User: The target is the blue (type 1) copper domain-containing protein from Chloroflexota. The binder is an antibody Fv with a heavy chain (HC) and a light chain (LC), each numbered sequentially from its first residue. Every structure and every effect on binding discussed here is computed in silico; none is measured.
Target sequence: MQEVSTDISRFTFEILDVPIGTTVTWTNRDGAPHTTTSGKPPNHTTGVWASGTLNLGDTFSITLDTAGEYSYFCEIHPGMTAKITVSGGG
Starting binder, the first reference: VH: QVQLVQSGSELKKPGASVKVSCKASGYTFTDYGINWVRQAPGQGLEWMGWIYAKYDEPTYAQGFTGRFVFSLDTSVSTAYLQISSLKAEDTAVYYCARENIERSPGGTTSLGLDVWGQGTTVTVSS VL: DIQMTQSPSTLSASVGDRVTITCRASQSVRDKLAWYQQKPGKAPKLLIYKASSLQSGVPSRFSGSGSGTEFTLTISSLQPDDFATYYCQQLYVDPHTFGQGTKLEIK

The predicted pose of the binder on its target:
Amino acid sequence: MQEVSTDISRFTFEILDVPIGTTVTWTNRDGAPHTTTSGKPPNHTTGVWASGTLNLGDTFSITLDTAGEYSYFCEIHPGMTAKITVSGGG
Amino acid sequence: QVQLVQSGSELKKPGASVKVSCKASGYTFTDYGINWVRQAPGQGLEWMGWIYAKYDEPTYAQGFTGRFVFSLDTSVSTAYLQISSLKAEDTAVYYCARENIERSPGGTTSLGLDVWGQGTTVTVSS
Amino acid sequence: DIQMTQSPSTLSASVGDRVTITCRASQSVRDKLAWYQQKPGKAPKLLIYKASSLQSGVPSRFSGSGSGTEFTLTISSLQPDDFATYYCQQLYVDPHTFGQGTKLEIK
């Protein structure tokens, strides 16, 4: 089981490429609040994950067991977008 | 050429307000943040906070959450620091500085405060 | 807030000396550390970012090292132009705090 930590910093997400079964943990390093929410801005959420509001130092984790490409964004700052590619099955 | 040019020095009485401007040139203003840094006479550098031009969203250090307001006018690439209800202890040099952030697929890295304004001295005396 | 503590507070040295200034963080800031030089009446100038990367235009006698909680700025052969006050700053977690400064004086 792989674990990946990723920072939310300076209104920016990381783009991630991880194998099936990876647990991804976001930590907010900004004083501004953020969310990590699967889907596309402004309001097209997919329901795969939604952290709710992460204040400075808060974390959110999810394990991604299905291969695919997952767009995600901040619901508070919709221009903050990224994606996670989950690969595997070999 | 990347530049930050600040407004001139101010002499104020206690209770007044001041608005310091910081005009940016030579780069895309909305891609970066402006940090504000205070230096009281004979003292070190004190991080006041920053404002990210893309979202017009300020962050303040704890000691600066009251009388200090950061703002922007993106049409003229200018950041502002407004200080209300001035006190003698607000006497200082106020700097604006650009934070350089490198963005890559593997994450973001702050490259520090790479461009500084020349400073604006605010003197508060009766 | 992450506290940044520099040592020494004041350092006296002669031209040609090798000098080392340290900066300690109260918790890990990884490599998110910058060093600045400030001369009286002037704005600070960025010297080092990412703990060890030299800013363009800065003389190669300046170098930075460290990660986590312990960082150093080294000047390999001190020049007259290097007498100034030096600050570290962490840029990992808001608020992006500065160290209290180290004044480098002529011995």
């Amino acid at each position: 089981m792989q674990e990946v930590s990723t920072d939310i910093s300076r209104f920016t997400f990381e783009i991630l490429d991880v194998p099936i079964g990876t647990t991804v943990t976001w930590t907010n390093r900004d004083g501004a609040p953020h969310t990590t929410t699967s889907g596309k801005p402004p309001n097209h959420t997919t329901g795969v994950w939604a952290s709710g509001t992460l204040n400075l130092g808060d974390t959110f984790s999810i394990t991604l067991d299905t291969a695919g490409e997952y767009s995600y964004f901040c619901e508070i700052h919709p221009g903050m977008t990224a994606k996670i590619t989950v690969s595997g099955g070999g | 050429q990347v530049q930050l040019v600040q407004s001139g020095s101010e002499l104020k009485k206690p209770g007044a307000s001041v608005k310091v401007s910081c005009k940016a040139s030579g780069y895309t203003f909305t891609d970066y943040g402006i940090n504000w840094v205070r230096q009281a006479p004979g003292q070190g550098l004190e991080w006041m906070g920053w404002i990210y031009a893309k979202y017009d969203e300020p962050t303040y250090a704890q000691g600066f959450t009251g009388r200090f307001v950061f703002s922007l006018d993106t049409s003229v690439s200018t950041a502002y620091l407004q200080i209300s209800s001035l006190k003698a202890e607000d006497t200082a040099v106020y700097y604006c500085a650009r934070e350089n952030i490198e963005r890559s697929p593997g994450g973001t890295t702050s490259l520090g405060l790479d461009v500084w304004g020349q400073g604006t001295t605010v003197t508060v005396s009766s | 807030d992450i506290q940044m503590t520099q040592s020494p507070s004041t350092l006296s040295a002669s031209v040609g000396d090798r000098v080392t200034i340290t900066c300690r963080a109260s918790q890990s800031v990884r490599d998110k550390l910058a060093w600045y030089q400030q001369k009286p009446g002037k704005a600070p100038k960025l010297l080092i970012y990412k703990a060890s990367s030299l800013q363009s235009g800065v003389p190669s006698r300046f170098s930075g090292s460290g990660s986590g909680t312990e960082f150093t700025l080294t000047i390999s052969s001190l020049q007259p132009d290097d007498f100034a006050t030096y600050y570290c700053q962490q840029l990992y977690v808001d608020p992006h705090t500065f160290g209290q400064g180290t004044k480098l004086e002529i011995k």
The first candidate carries one mutation, LC V29I in CDR-L1. What does it do?

Expert: Predicted affinity rises, so V29I joins the reference. The contacts don't say why: neither Val29 nor Ile29 has a steady contact with the target. Isoleucine is only slightly larger than valine and equally nonpolar, so any benefit is presumably indirect, through the loop itself.

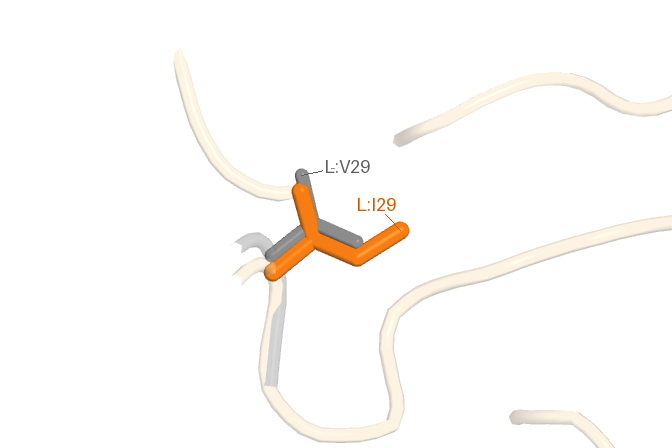
LC V29I, with the old side chain in gray and the new one in orange; no target residue, which would be blue, is close enough to be drawn. Throughout, dashed lines are the polar contacts of just the one model drawn; only those that persist from model to model count as bonds in the text.

User: Next is HC T59I. Thr59 is in CDR-H2, and the mutation trades a small polar side chain for a larger, nonpolar one. How does that turn out?

Expert: Predicted affinity falls sharply, and the reference keeps Thr59. That is not what the contacts alone suggest. Thr59 packs against the target's Gly31, while Ile59 packs against both Gly31 and Ala32. The modelled contact grows, yet the candidate does far worse, so the contact list leaves this loss unexplained.

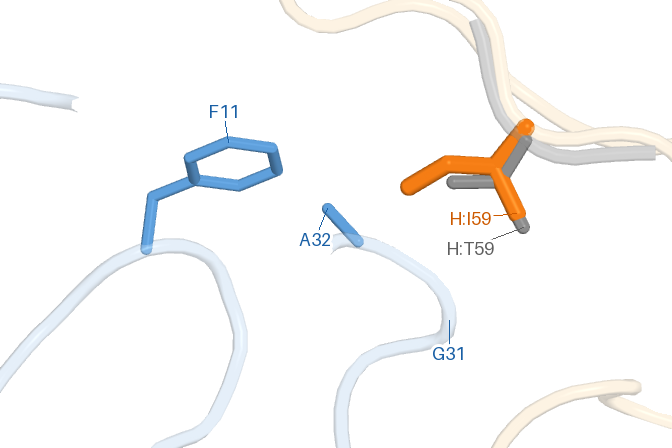
HC T59I beside the target's Phe11, Gly31 and Ala32.

User: Also in CDR-H2, what happens with HC W50V?

Expert: This one lowers predicted affinity, plainly but not drastically, so Trp50 stays. In the reference, Trp50 packs on the target's Arg10 and Phe11. Val50 only grazes Arg10 and loses Phe11 altogether. Nearby, HC Tyr55 also gives up its side-chain hydrogen bond to the backbone of the target's Gly79. The likely reason is size: valine has no broad aromatic face to cover two neighbouring target residues.

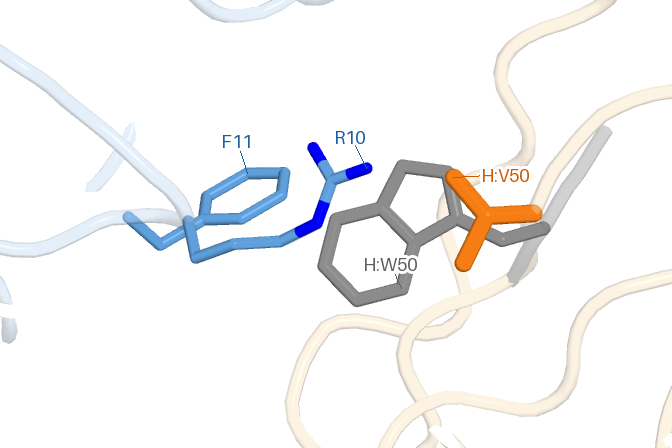
HC W50V beside the target's Arg10 and Phe11.

User: Now a pair in CDR-H3: HC P105S + G106S. Does replacing proline and glycine with two serines matter?

Expert: Hardly: predicted affinity stays about level, and the pair is not carried forward. Pro105 shares a backbone-to-backbone hydrogen bond with the target's Ile15. Ser105 keeps that bond and adds some packing on Ile15. At the next position, glycine and serine alike only brush the target's Glu14. With the main contact made by the backbone, a change of side chain may simply count for little here.

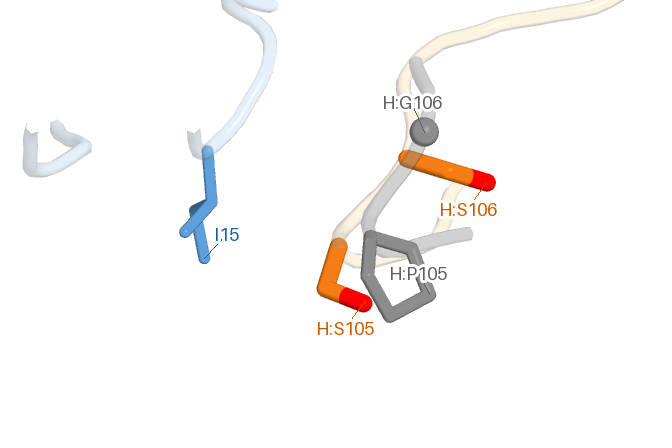
HC P105S + G106S beside the target's Ile15.

User: Over to CDR-L3 and a single mutation, LC D94S. What becomes of the interface?

Expert: Predicted affinity drops a long way, and Asp94 stays. In the reference it is a busy residue:
it forms a salt bridge with the target's Arg10, its side chain hydrogen-bonds to the backbone of Gly31, and its own backbone pairs with that of Arg29. It also packs on Asp30 and Gly31, despite the like charge of Asp30 close by. With Ser94, the model no longer settles on a reliable way of binding, so there are no new contacts to compare. A plausible reason is charge, since serine is neutral and cannot form a salt bridge with Arg10.

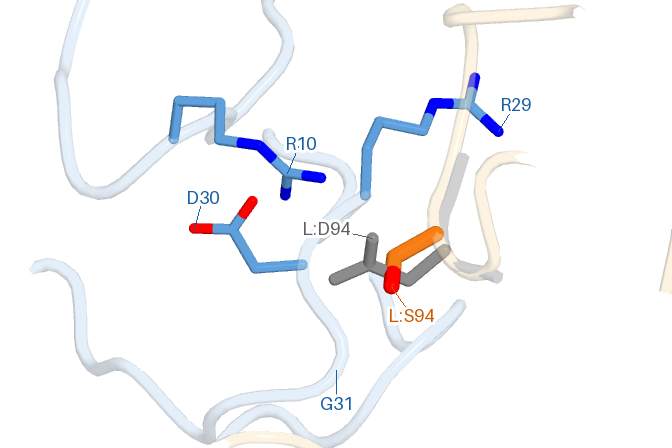
LC D94S laid onto the earlier design's pose, beside the target's Arg10, Arg29, Asp30 and Gly31.

User: The same position changes again, with company: HC T108S + LC V93Q + LC D94H. How does this triple fare?

Expert: Predicted affinity falls steeply, the pose is again unreliable, and the reference is unchanged. Before the mutations, HC Thr108 packs on the target's Thr12, LC Val93 packs on Arg29, and LC Asp94 holds the contacts just described. Histidine lacks aspartate's negative charge, which fits the idea that Arg10 needs an acidic partner. Still, three mutations arrive together, and this candidate can't divide the loss among them.

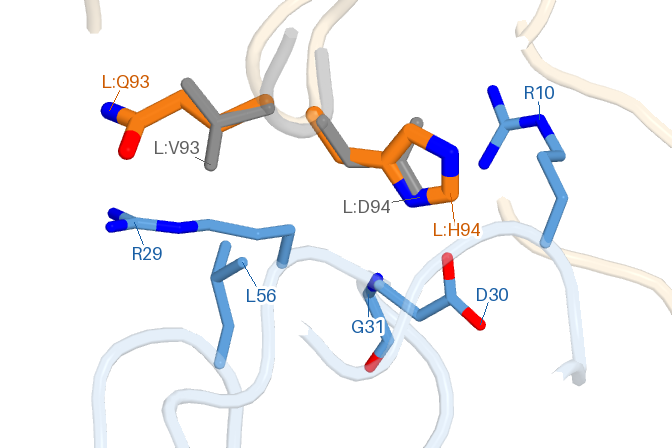
LC V93Q + D94H laid onto the earlier design's pose, beside the target's Arg10, Arg29, Asp30, Gly31 and Leu56.

User: What about one mutation on each chain, HC Y55H + LC Y92F?

Expert: Together they bring a large fall in predicted affinity, and neither is kept. HC Tyr55 packs on the target's Phe11 and His77, and its side chain hydrogen-bonds to the backbone of Gly79 and Met80. His55 retains only the packing on Phe11. LC Phe92 still packs on Arg29 but loses Tyr92's hydrogen bond to it, and LC Arg30 now sits close to Arg29, a like charge. The damage spreads in CDR-H2: Tyr52 loses its packing on Phe11, and Glu57 its packing on Phe11 and His77. Most of the lost contacts are on the heavy chain, perhaps because histidine's smaller ring cannot reach as much as tyrosine's, but the pair doesn't isolate either mutation.

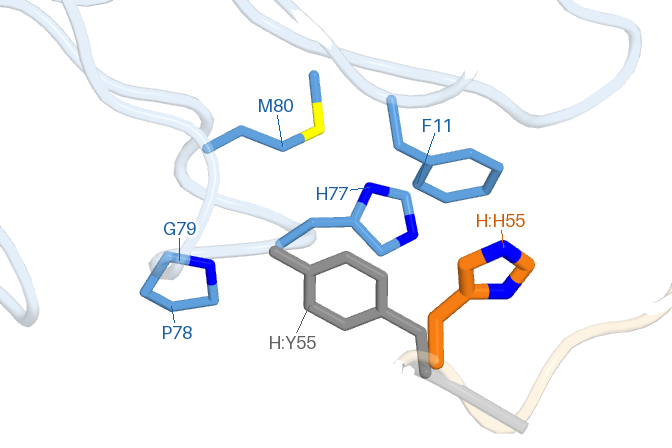
HC Y55H beside the target's Phe11, His77, Pro78, Gly79 and Met80.

User: Another pair across the chains: HC K54R + LC D94Y. What is the result?

Expert: Predicted affinity is far lower, with no dependable pose, so Lys54 and Asp94 both remain. HC Lys54 merely grazes the target's Gly79 in the reference, and K54R preserves the positive charge. LC D94Y removes a negative one, and tyrosine cannot replace the salt bridge to Arg10. That makes position 94 the likelier source of trouble, though the two mutations are not tested apart.

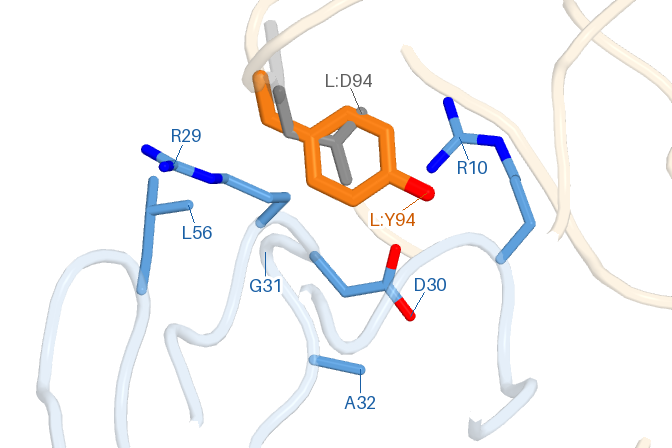
LC D94Y laid onto the earlier design's pose, beside the target's Arg10, Arg29, Asp30, Gly31, Ala32 and Leu56.

User: Three heavy-chain mutations come next: Y52F in CDR-H2, with E99Q + I101M in CDR-H3. Each looks fairly mild. Are they?

Expert: Not as a set: predicted affinity falls heavily, the model finds no trustworthy pose, and the reference stands. Tyr52 packs on the target's Phe11. Glu99 packs on Arg10 and forms a salt bridge with it, and Ile101 packs on Arg10 too. Glutamine is close to glutamate in size but uncharged, so the lost salt bridge is a reasonable suspect. The other two mutations could contribute as well.

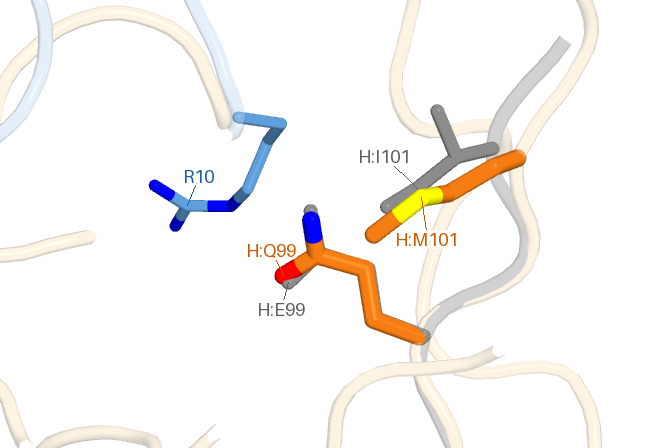
HC E99Q + I101M laid onto the earlier design's pose, beside the target's Arg10.

User: HC G106S returns, this time with LC Y92L. What does the pair do?

Expert: Predicted affinity rises, and both mutations enter the reference. The contacts give no clear reason. Leu92 still packs on the target's Arg29 but lacks Tyr92's hydrogen bond to it, and LC Arg30 again comes close to Arg29's like charge. HC Ser106 brushes Glu14 much as Gly106 does. What the result does suggest is that the hydrogen bond from position 92 is dispensable, at least in this pairing.

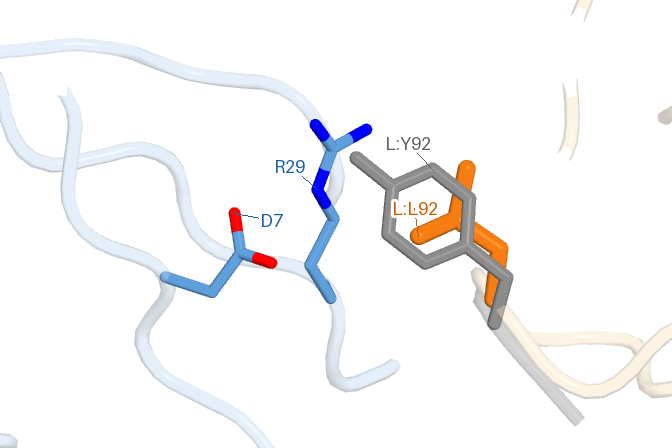
LC Y92L beside the target's Asp7 and Arg29.

User: With Ser106 and Leu92 in place, how does HC R103E, a charge reversal in CDR-H3, behave?

Expert: It causes a large drop in predicted affinity, and Arg103 stays. Arg103 hydrogen-bonds to the target's Thr12, whereas Glu103 has no steady contact. Further off, LC Asp94 loses its salt bridge with Arg10, although the backbone of LC Leu91 gains a hydrogen bond to that same arginine. One possible reason is that a new negative charge on the binder disturbs the pairing around Arg10.

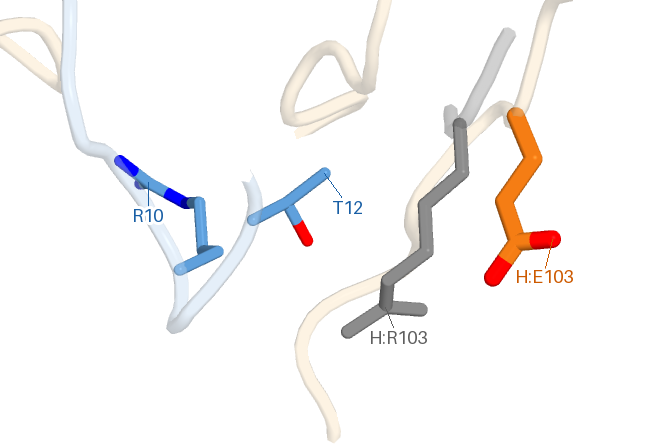
HC R103E beside the target's Arg10 and Thr12.

User: Position 103 changes again in a heavy-chain triple, W50D + E57V + R103N. What is predicted?

Expert: A severe fall in predicted affinity, with no reliable pose; none of the three is adopted. The reference has Trp50 packed on the target's Arg10 and Phe11, Glu57 packed on Phe11 and His77 with a hydrogen bond to His77, and Arg103 bonded to Thr12. Aspartate offers no aromatic surface and valine no hydrogen-bonding side chain, so several contacts are probably weakened at once. Their separate shares can't be read from this candidate.

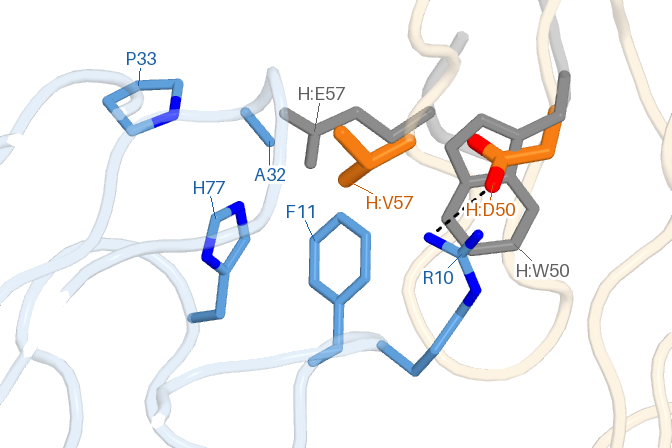
HC W50D + E57V beside the target's Arg10, Phe11, Ala32, Pro33 and His77.

User: Now HC E99Y by itself. Can an aromatic ring stand in for the acid?

Expert: Not according to the model: predicted affinity falls far below the reference, which keeps Glu99. Tyr99 still packs on the target's Arg10, but the salt bridge is gone. LC His96 picks up packing on Arg10 while HC Ile101 loses its own. Since contact with Arg10 persists, the missing negative charge is the likeliest reason.

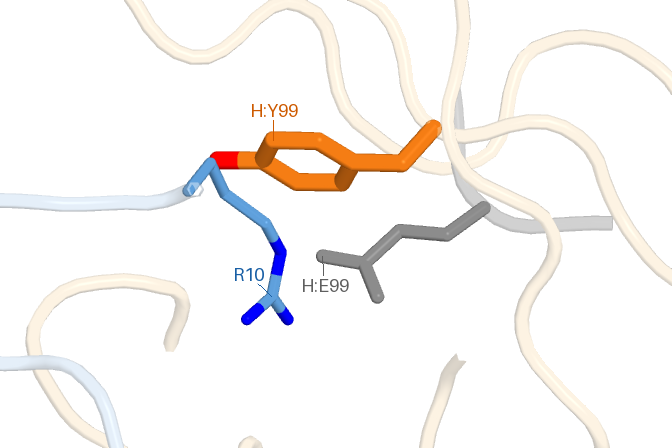
HC E99Y beside the target's Arg10.

User: And HC T59G, which strips the side chain from position 59?

Expert: Predicted affinity again falls a great deal, and the pose becomes unreliable, so Thr59 remains. In the current reference Thr59 only grazes the target's Gly31 and Ala32, too little contact to account for such a loss. Since the larger Ile59 also does far worse, the position may need a side chain of about threonine's size, but that is a tentative reading.

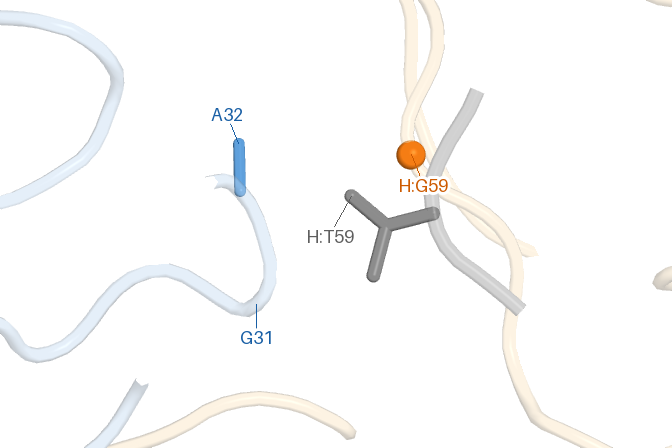
HC T59G beside the target's Gly31 and Ala32.

User: Two more in CDR-H3: HC E99R + P105L. What happens when position 99 becomes basic?

Expert: The pair sends predicted affinity down sharply, without a dependable pose, and the reference is unchanged. Arg99 would set a positive charge against the target's Arg10, where Glu99 forms a salt bridge, so repulsion is a natural suspect. Pro105 only skims Ile15 in the reference. P105L may still play a part, as it is not tested alone.

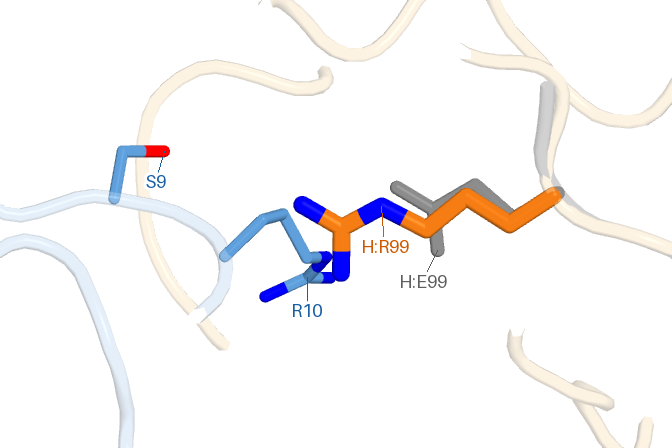
HC E99R laid onto the earlier design's pose, beside the target's Ser9 and Arg10.

User: Next is a triple around the same arginine: HC I101Y + LC V93A + LC H96L. Where does that lead?

Expert: Upward: predicted affinity rises, and all three mutations join the reference. HC Tyr101 packs on the target's Arg10, as Ile101 does, then adds packing on Thr12 and a side-chain hydrogen bond to Arg10's backbone. LC Ala93 keeps the packing on Arg29. LC Leu96 swaps His96's hydrogen bond to Arg10 for packing.

Other contacts shift too. HC Asn35 gains a hydrogen bond to Arg10, and HC Ser106 packs on Ile15 and pairs backbone to backbone with Lys83. LC Arg30 is no longer crowded by Arg29. In exchange, HC Tyr55 loses its bond to Met80's backbone and HC Glu57 its packing on Phe11. Tyrosine's larger, partly polar side chain may help at 101, but the gain belongs to the set.

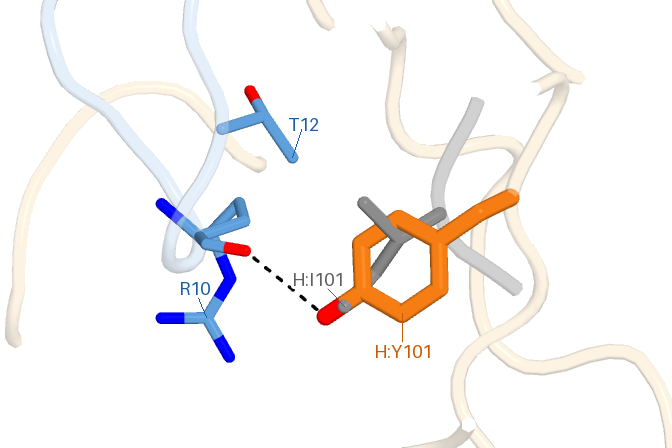
HC I101Y, with the old binder laid onto the new pose, beside the target's Arg10 and Thr12.

User: Then HC Y32H in CDR-H1 + LC L91I in CDR-L3. Does this pair change anything?

Expert: Yes, predicted affinity rises, and both are carried forward. The contacts offer no explanation. Neither Tyr32 nor His32 touches the target steadily, and LC Ile91 grazes Ser9 and Arg10 just as Leu91 does. An indirect effect within the binder is possible, but nothing here shows it.

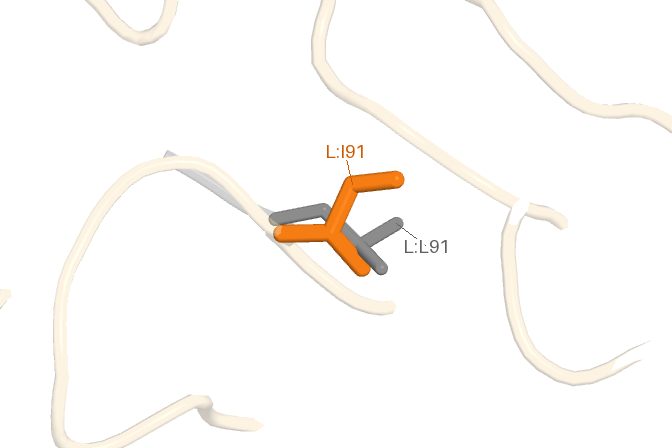
LC L91I, with no target residue close enough to be drawn.

User: Which design is best overall, and what does this target want from a binder?

Expert: The best is the reference as it now stands, with HC Y32H + I101Y + G106S and LC V29I + L91I + Y92L + V93A + H96L. Its predicted affinity is far above the starting design's.
Final sequence: VH: QVQLVQSGSELKKPGASVKVSCKASGYTFTDHGINWVRQAPGQGLEWMGWIYAKYDEPTYAQGFTGRFVFSLDTSVSTAYLQISSLKAEDTAVYYCARENYERSPSGTTSLGLDVWGQGTTVTVSS VL: DIQMTQSPSTLSASVGDRVTITCRASQSIRDKLAWYQQKPGKAPKLLIYKASSLQSGVPSRFSGSGSGTEFTLTISSLQPDDFATYYCQQILADPLTFGQGTKLEIK

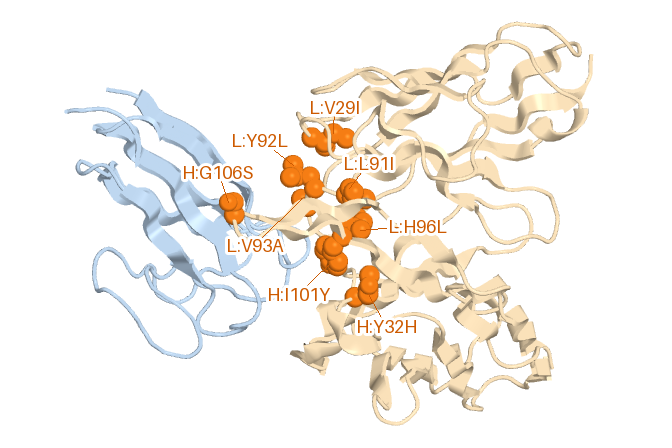
The whole final complex, with the target in pale blue, the binder in pale orange and the side chains that differ from the start as orange spheres.

The predictions favor building around the target's Arg10. It wants acids: LC Asp94 and HC Glu99 both form salt bridges with it. Every replacement tried at either position does far worse, and D94S and E99Y show this as single mutations. Avoid neutral or basic side chains there.

Beside it, Phe11 favors broad aromatic cover from HC Trp50, Tyr52 and Tyr55. Only W50V tests this alone; the evidence at 52 and 55 comes from combinations. HC Glu57, hydrogen-bonded to His77, also looks worth keeping, though it too is changed only in a set.

HC Thr59 is best left alone, since both a larger and a smaller residue cost a great deal for reasons the contacts don't reveal. HC Arg103 is similar: R103E does far worse alone, even though Arg103 makes no notable contact in the final pose.

Around these anchors there is more freedom. Tyrosine at HC 101, leucine at LC 92 and 96, and alanine at LC 93 all appear in improved candidates, though never singly. Near the target's Asp7 and Glu14, basic residues suit: LC Arg30 forms salt bridges with both, and LC Lys32 with Glu14. Finally, positions with little or no target contact deserve attention too, as LC V29I raises predicted affinity by itself.